Designing a nanobody against an acyl carrier protein

The target is an acyl carrier protein from Xanthomonadaceae, a member of a family of small proteins that carry acyl chains between enzymes. The binder is a 125-residue nanobody.

Target sequence: MDKEQVLAKLKEMLHERFSIDMSQLRGDTRRADIGIDSILMVDLMLDIETELDFTFDMMDMPSNPSLDEVSELILRNLNKSAT

Starting nanobody: DVQLVESGGGSVQAGGSLRLSCAASGKTLNIRVMGWFRQAPGKEREGVAAGSVTRPITYYADSVKGRFTVSLDNAENTVYLQMNSLKPEDTALYYCAARVLDPGSRSSAGGTTYWGQGTQVTVSS

Predicted starting complex, target first:
Amino acid sequence: MDKEQVLAKLKEMLHERFSIDMSQLRGDTRRADIGIDSILMVDLMLDIETELDFTFDMMDMPSNPSLDEVSELILRNLNKSAT
Amino acid sequence: DVQLVESGGGSVQAGGSLRLSCAASGKTLNIRVMGWFRQAPGKEREGVAAGSVTRPITYYADSVKGRFTVSLDNAENTVYLQMNSLKPEDTALYYCAARVLDPGSRSSAGGTTYWGQGTQVTVSS
């Protein structure tokens, strides 16, 4: 998958599971802007592992990440797992 | 229902350390995530640290990275927060939280977050 595909999948999960309007979901949207608190963010990352069939290595991400930043982290871990 | 009991709060001088504990109890627990939030007077509640029960996925607020460590004891349904190099700005009411999967649910959207009553941490200069 490439970055755009990962971002699109992340937006789809947020829209379908948390009823967040797609117009609020941009690459520069941050988790706090859409009401995703820290504990729900960790739980959401568990769902992402299952949905995309990979595992996160150690997390290196800001505390209030943008969807672009989350997508880059996912992509980095997906490329690692694919090899 | 799920009950969360915090302990370990107190007063300490700046530069000191405290260790918070929170034990979850209740009928049929399927805990996915446990963590800590804090709220200082006149401020919004903020996430401090959180960890997954099954995976090495953690969260830390930028202001506590390198100073605080969250850890979980799965067998005891207990989360800990080791707080080192404490600063006066860490003064707050600290809440334990647990994300528990609803019966029949298989994803984060089907979970419920439970909260403890809070334990006070006061850091004097």

The site centers on the target's helical stretch from S38 to E49, where acidic and hydrophobic side chains mingle. It also takes in R17, F18 and R31, and loop residues including M59, M61 and S63. Positions are numbered sequentially along each chain, without an antibody numbering scheme.

Every structure and binding effect here comes from computer prediction rather than an experiment. Each mutant is made from the best design so far, called the reference, and compared with it.

1. Would A109K bind the target more weakly than the starting design, or more strongly? Prediction: probably neither; the two are roughly equal. A109, in the binder's CDR3, rests against target R17 and F18, while the longer lysine only grazes E16 and R17. Binder R32 adds contacts with the target's D43 backbone and L46, with no net benefit. The reference stays.

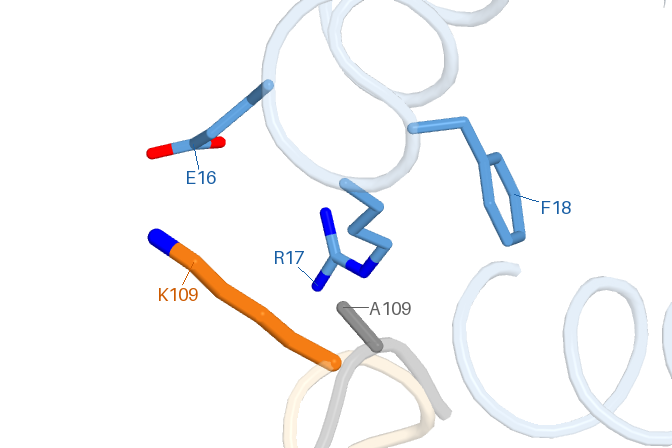
A109K near target E16, R17 and F18, with the old side chain gray, the new one orange and target residues blue. These views use one predicted model apiece and draw its polar contacts as dashes; the text goes by what most predictions agree on, which may be fewer bonds.

2. If the binder carried V33W and A50I, would binding get stronger? Prediction: no, it would weaken sharply, and the mutant has no reliable pose. In the reference, V33 of CDR1 sits against target I39, V42 and D43, and A50 of CDR2 lies just within reach of S38, I39 and V42. Enlarging both may overcrowd this patch, though their effects cannot be separated. Neither is kept.

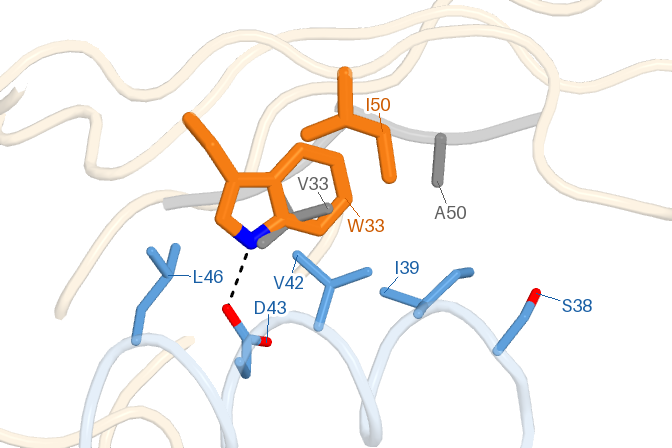
V33W and A50I with target S38, I39, V42, D43 and L46.

3. Is it true that S107T with A109K would leave binding unaffected? Prediction: yes, essentially unaffected. In CDR3, S107 only skims target R17 and D47, whereas threonine leans on R17. Lysine at 109 also meets R17 but gives up the alanine's contact with F18. These shifts at the edge of the site appear to balance, and the reference is unchanged.

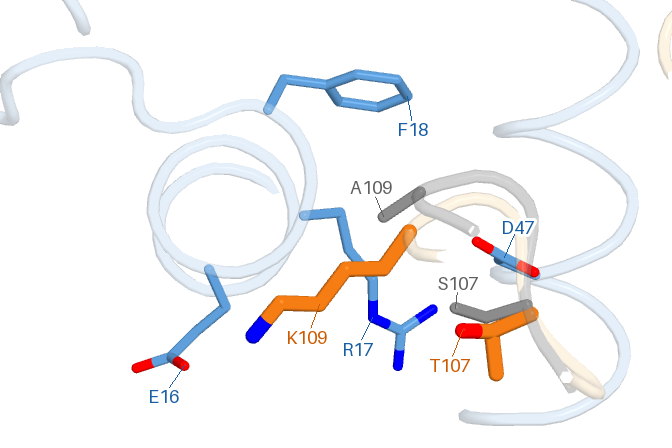
S107T and A109K beside target E16, R17, F18 and D47.

4. Is the mutant with A50F and Y59H worth synthesizing for tighter binding? Prediction: probably not; binding looks unchanged. In CDR2, phenylalanine at 50 reaches target S38 and I39 more fully than alanine. Histidine at 59 trades the tyrosine's hydrogen bond to target R31, and its packing on S38 and S63, for contact with V42 and M61. Binder I57 also loses target V42 and M45, so gains may offset losses. The pair is dropped.

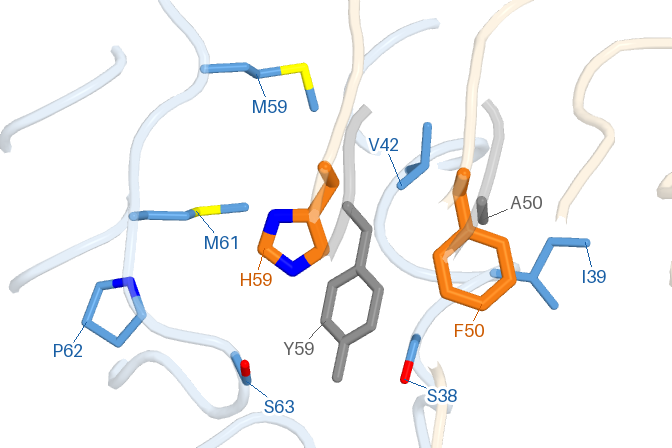
A50F and Y59H among target S38, I39, V42, M59, M61 and S63.

5. If G51D were made, would binding suffer? Prediction: no, it would hold steady. Glycine and aspartate at this CDR2 position both have only marginal contact with target V42. The new charge probably lies too far from the target to matter, and it is not adopted.

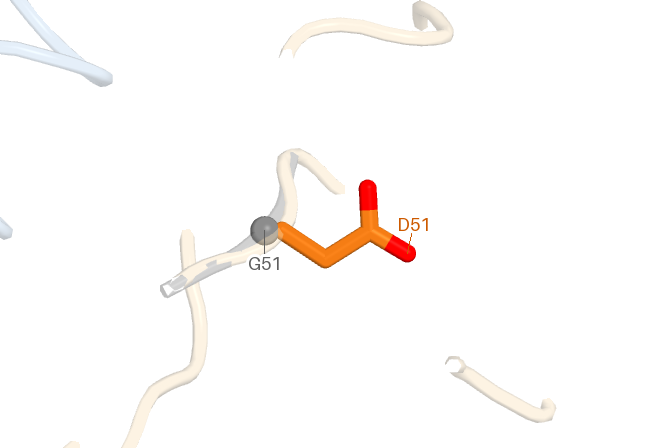
G51D, with no target residue close enough to be drawn.

6. True or false: G35M with R99F strengthens binding. Prediction: false; binding gets much weaker, and no dependable pose emerges. G35 of CDR1 lies at the fringe of target I39. R99 of CDR3 lies against I39 and forms a salt bridge with target D43, which phenylalanine cannot do. The missing charge, the methionine's bulk or both could be responsible. The reference stands.

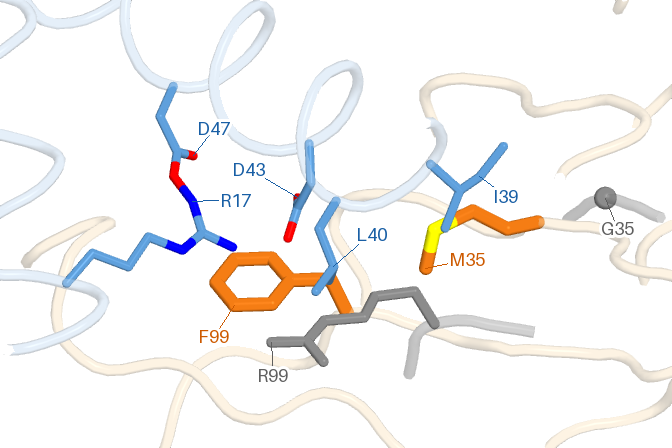
G35M and R99F with target R17, I39, L40, D43 and D47.

7. Would the mutant with T58V and R99K bind more weakly than the reference, or more strongly? Prediction: most likely about the same. Lysine at 99 keeps the salt bridge to target D43 while losing the arginine's packing on I39 and D43. Position 58 in CDR2 hardly reaches the target as either threonine or valine. This suggests that charge matters more than exact shape at 99. Neither mutation is carried forward.

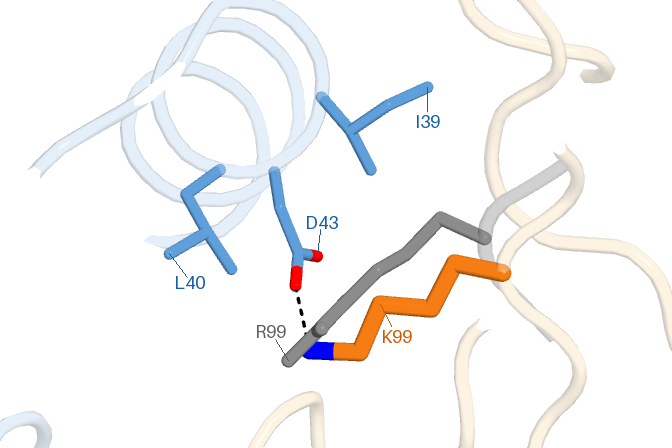
R99K facing target I39, L40 and D43.

8. If the binder carried R32Y and R99G, would binding get stronger? Prediction: no, it would weaken instead. Tyrosine at 32 in CDR1 still touches target D43, but the arginine's salt bridges to D43 and D47 are gone. Glycine at 99 forfeits its bridge to D43 too, and binder S108 stops hydrogen bonding to D47. The target's acidic patch probably needs positive partners, though the loss cannot be assigned to one position. Both arginines stay.

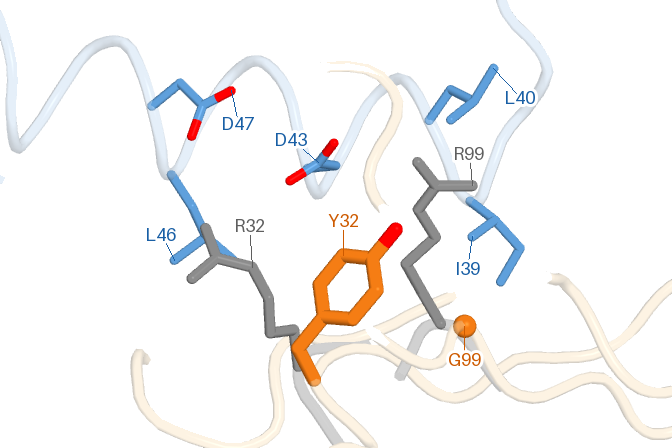
R32Y and R99G opposite target I39, D43, L46 and D47.

9. Is it true that G35D with S107E would leave binding unaffected? Prediction: yes, much the same. Both positions start with only faint contact. Aspartate at 35 now packs against target I39 and hydrogen bonds to its backbone and to S38, while glutamate at 107 forms a salt bridge with target R17. The cost of pulling charged groups out of water may cancel these gains. The reference remains.

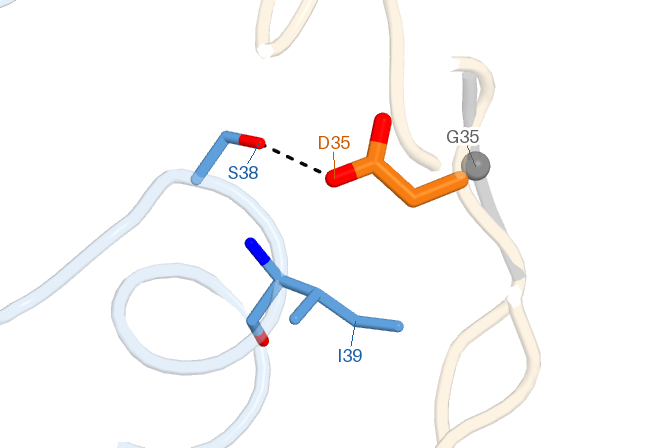
G35D next to target S38 and I39.

10. Is the mutant with S108Y and A109L worth making for tighter binding? Prediction: probably not; binding looks unchanged. S108 in CDR3 packs against target D43 and hydrogen bonds to D47, whereas tyrosine merely brushes R17 and F18. Leucine at 109 loses the alanine's hold on those two target residues. The contacts do not explain why this costs so little. The pair is set aside.

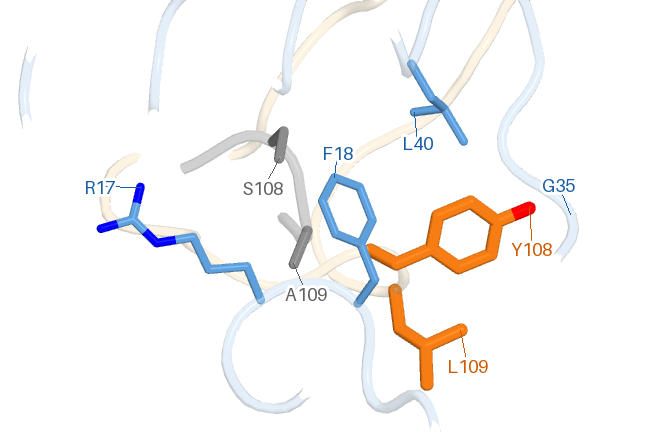
S108Y and A109L near target R17, F18 and L40, with the old binder laid onto the new pose.

11. If A50T and A109Y were made, would binding suffer? Prediction: no, it would hold steady. Threonine at 50 reaches further than alanine, hydrogen bonding to target S38 and resting on I39 and V42. Tyrosine at 109 keeps target R17, loses F18 and hydrogen bonds to the E16 backbone. Both positions seem accommodating, but the extra bonds bring no evident advantage, and the reference stays.

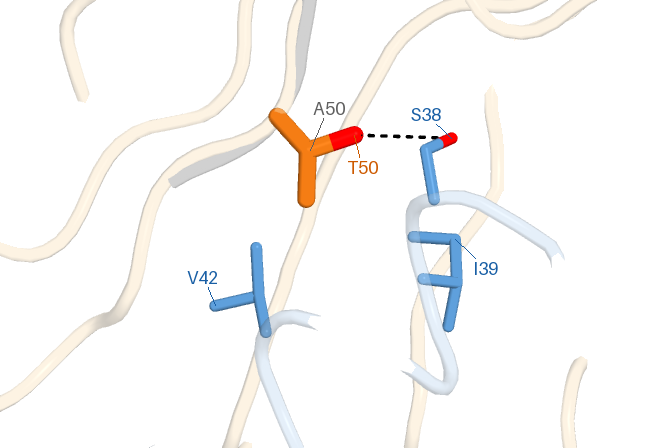
A50T with target S38, I39 and V42.

12. True or false: R32K with I57V strengthens binding. Prediction: false; binding is essentially unchanged. Lysine at 32 preserves the salt bridges to target D43 and D47 and adds contact with L46. Valine at 57 in CDR2 keeps target L46 and M59 but no longer reaches V42, M45 or E49 as isoleucine does. Retaining charge and some hydrophobic contact appears sufficient. Neither mutation is adopted.

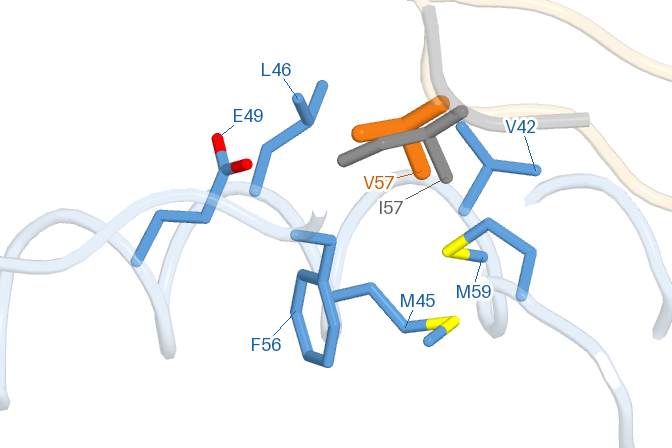
I57V against target V42, M45, L46, E49 and M59.

13. Would the mutant with Y59F and S108A bind more weakly than the reference, or more strongly? Prediction: stronger, most likely. Each mutation removes a hydroxyl. F59 loses the hydrogen bond to target R31 but still lies on S38 and S63. A108 loses the side-chain bond to target D47, keeping its backbone bond there and its packing on D43. Binder R32 gains the target's D43 backbone and L46, and binder A50 settles on I39.

Shedding polar groups may allow a closer fit, but the same R32 contacts appear without benefit in mutant 1, and neither mutation is tested alone. This pair becomes the reference.

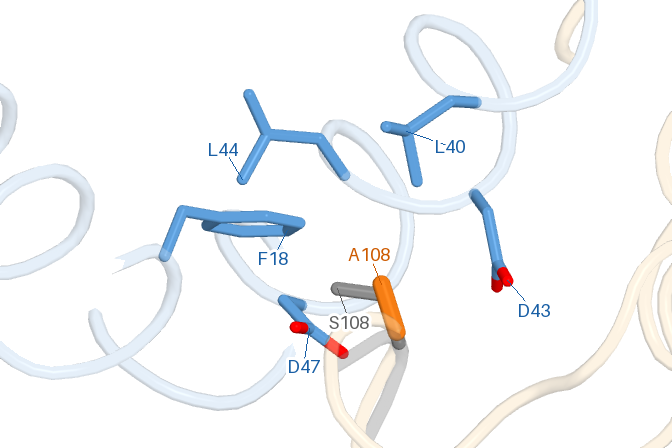
S108A with target F18, L40, D43, L44 and D47.

14. If the binder carried V33K, would binding get stronger? Prediction: no, it would weaken greatly, leaving no trustworthy pose. Valine here fits against target I39, V42 and D43. Lysine might seem a partner for D43, but it probably forces a long, charged chain into a snug, largely hydrophobic spot. This single mutation isolates position 33 as sensitive, and valine stays.

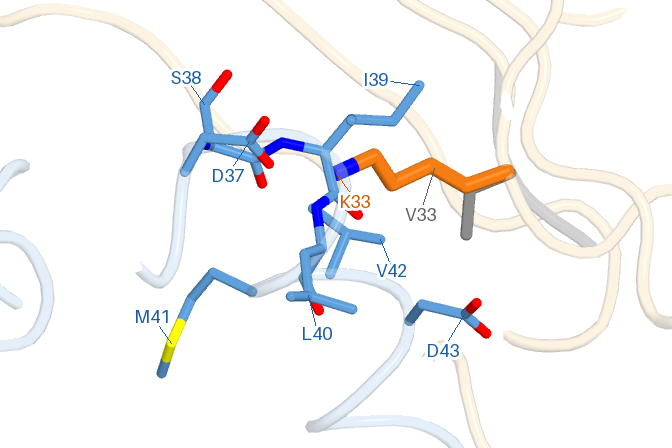
V33K near target I39, V42 and D43, with the mutant laid onto the earlier design's pose.

15. Is it true that S107T alone would leave binding unaffected? Prediction: no, binding would rise. Threonine, like serine, only skims target R17 and D47, and binder R99 loses a contact with target L40, so the contacts do not explain the gain. The branched side chain might steady CDR3. Any such effect seems to depend on context, since mutant 3 includes S107T without improving. T107 joins the reference.

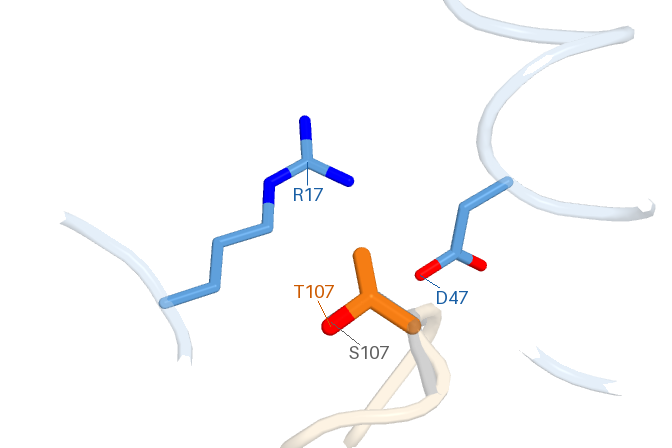
S107T beside target R17 and D47.

16. Is the mutant with L29F and S52A worth synthesizing for tighter binding? Prediction: yes, likely worth it. Position 29 in CDR1 makes no lasting target contact before or after, and position 52 in CDR2 lies against target L46 as either serine or alanine. A methyl group may suit that leucine better than a hydroxyl does, or F29 may support its own loop. The credit cannot be divided, and both enter the reference.

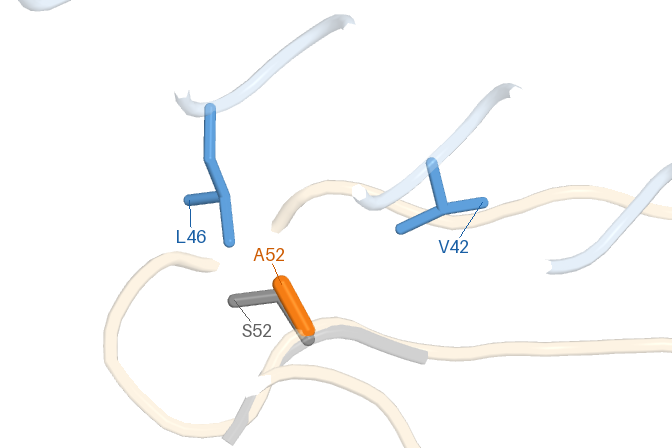
S52A by target V42 and L46.

17. If T107F and A108Q were made, would binding suffer? Prediction: yes, it would. Phenylalanine at 107 leans on target R17, which threonine only skims. Glutamine at 108 meets target F18 and D47 and hydrogen bonds to D47, but loses the alanine's backbone bond and its contact with D43. Despite some new contacts elsewhere, binder R32 loses its packing and backbone bond with D43, and binder A109 leaves R17. The larger pair may disturb the fit around D43, and it is not kept.

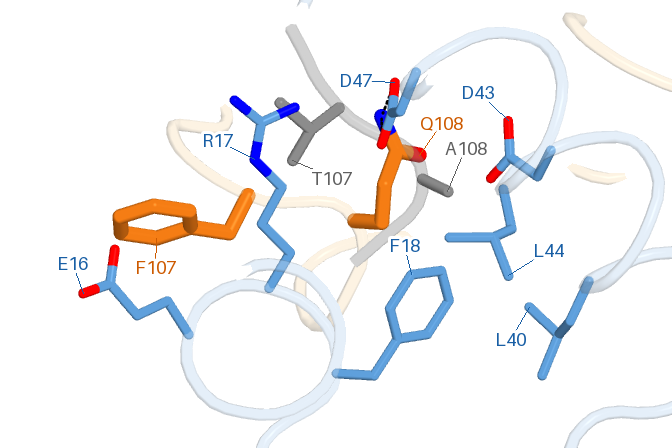
T107F and A108Q among target R17, F18, D43 and D47.

18. True or false: R32H with T107N strengthens binding. Prediction: false; binding gets far weaker. Histidine, shorter and mostly uncharged, hydrogen bonds to target D43 but loses the arginine's salt bridges to D43 and D47 and its packing on L46. Asparagine at 107 gains closer contact with target R17. Lost charge is the likelier cause, in keeping with the tyrosine and lysine mutants at 32, though T107N may contribute. The reference stands.

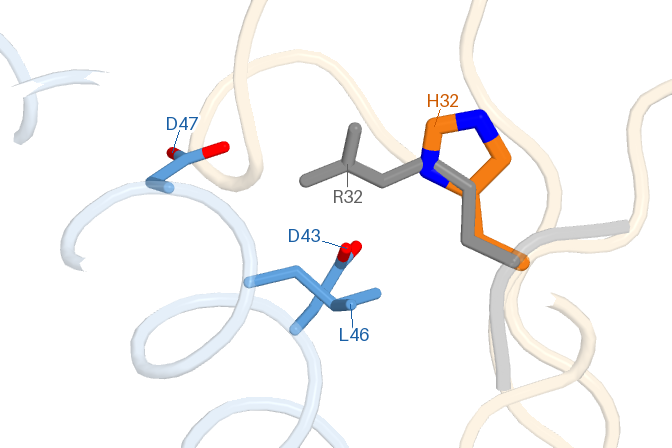
R32H facing target D43, L46 and D47.

The best design is mutant 16, which carries L29F, S52A, Y59F, S107T and S108A. It has a confidently modelled interface and is predicted to bind far better than the start.

Final nanobody: DVQLVESGGGSVQAGGSLRLSCAASGKTFNIRVMGWFRQAPGKEREGVAAGAVTRPITFYADSVKGRFTVSLDNAENTVYLQMNSLKPEDTALYYCAARVLDPGSRTAAGGTTYWGQGTQVTVSS

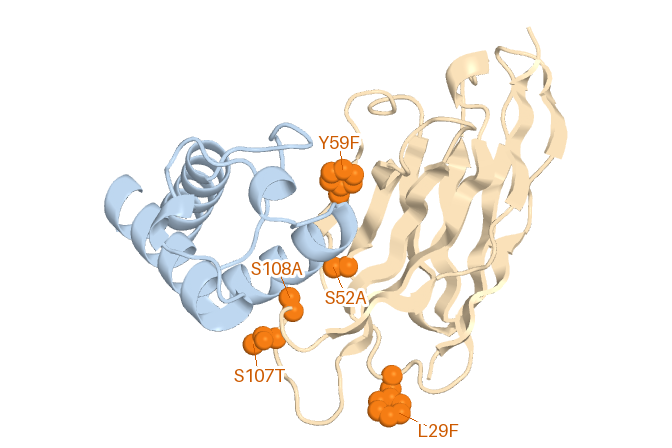
The whole final complex, with the target pale blue, the binder pale orange and side chains that differ from the start as orange spheres.

The predictions favor a binder that answers target D43 and D47 with positive charge at 32 and 99, where arginine serves and lysine appears tolerated. They favor a compact hydrophobic valine at 33 against target I39 and V42, and isoleucine or valine at 57 against target L46 and M59. Binder R55 pairs with target E49, and framework D62 and K65 hydrogen bond to target S63 and M61, although none of these three is varied here.

Around that core, the favored changes are conservative: alanine at 108 together with phenylalanine at 59, alanine at 52 together with phenylalanine at 29, and threonine at 107. The predictions argue against lysine and possibly bulk at 33, against combinations that remove the charge at 32 or 99, and against enlarging 107 and 108 together. Mutants that add hydrogen bonds or salt bridges at 35, 50, 107 or 109 show no predicted gain.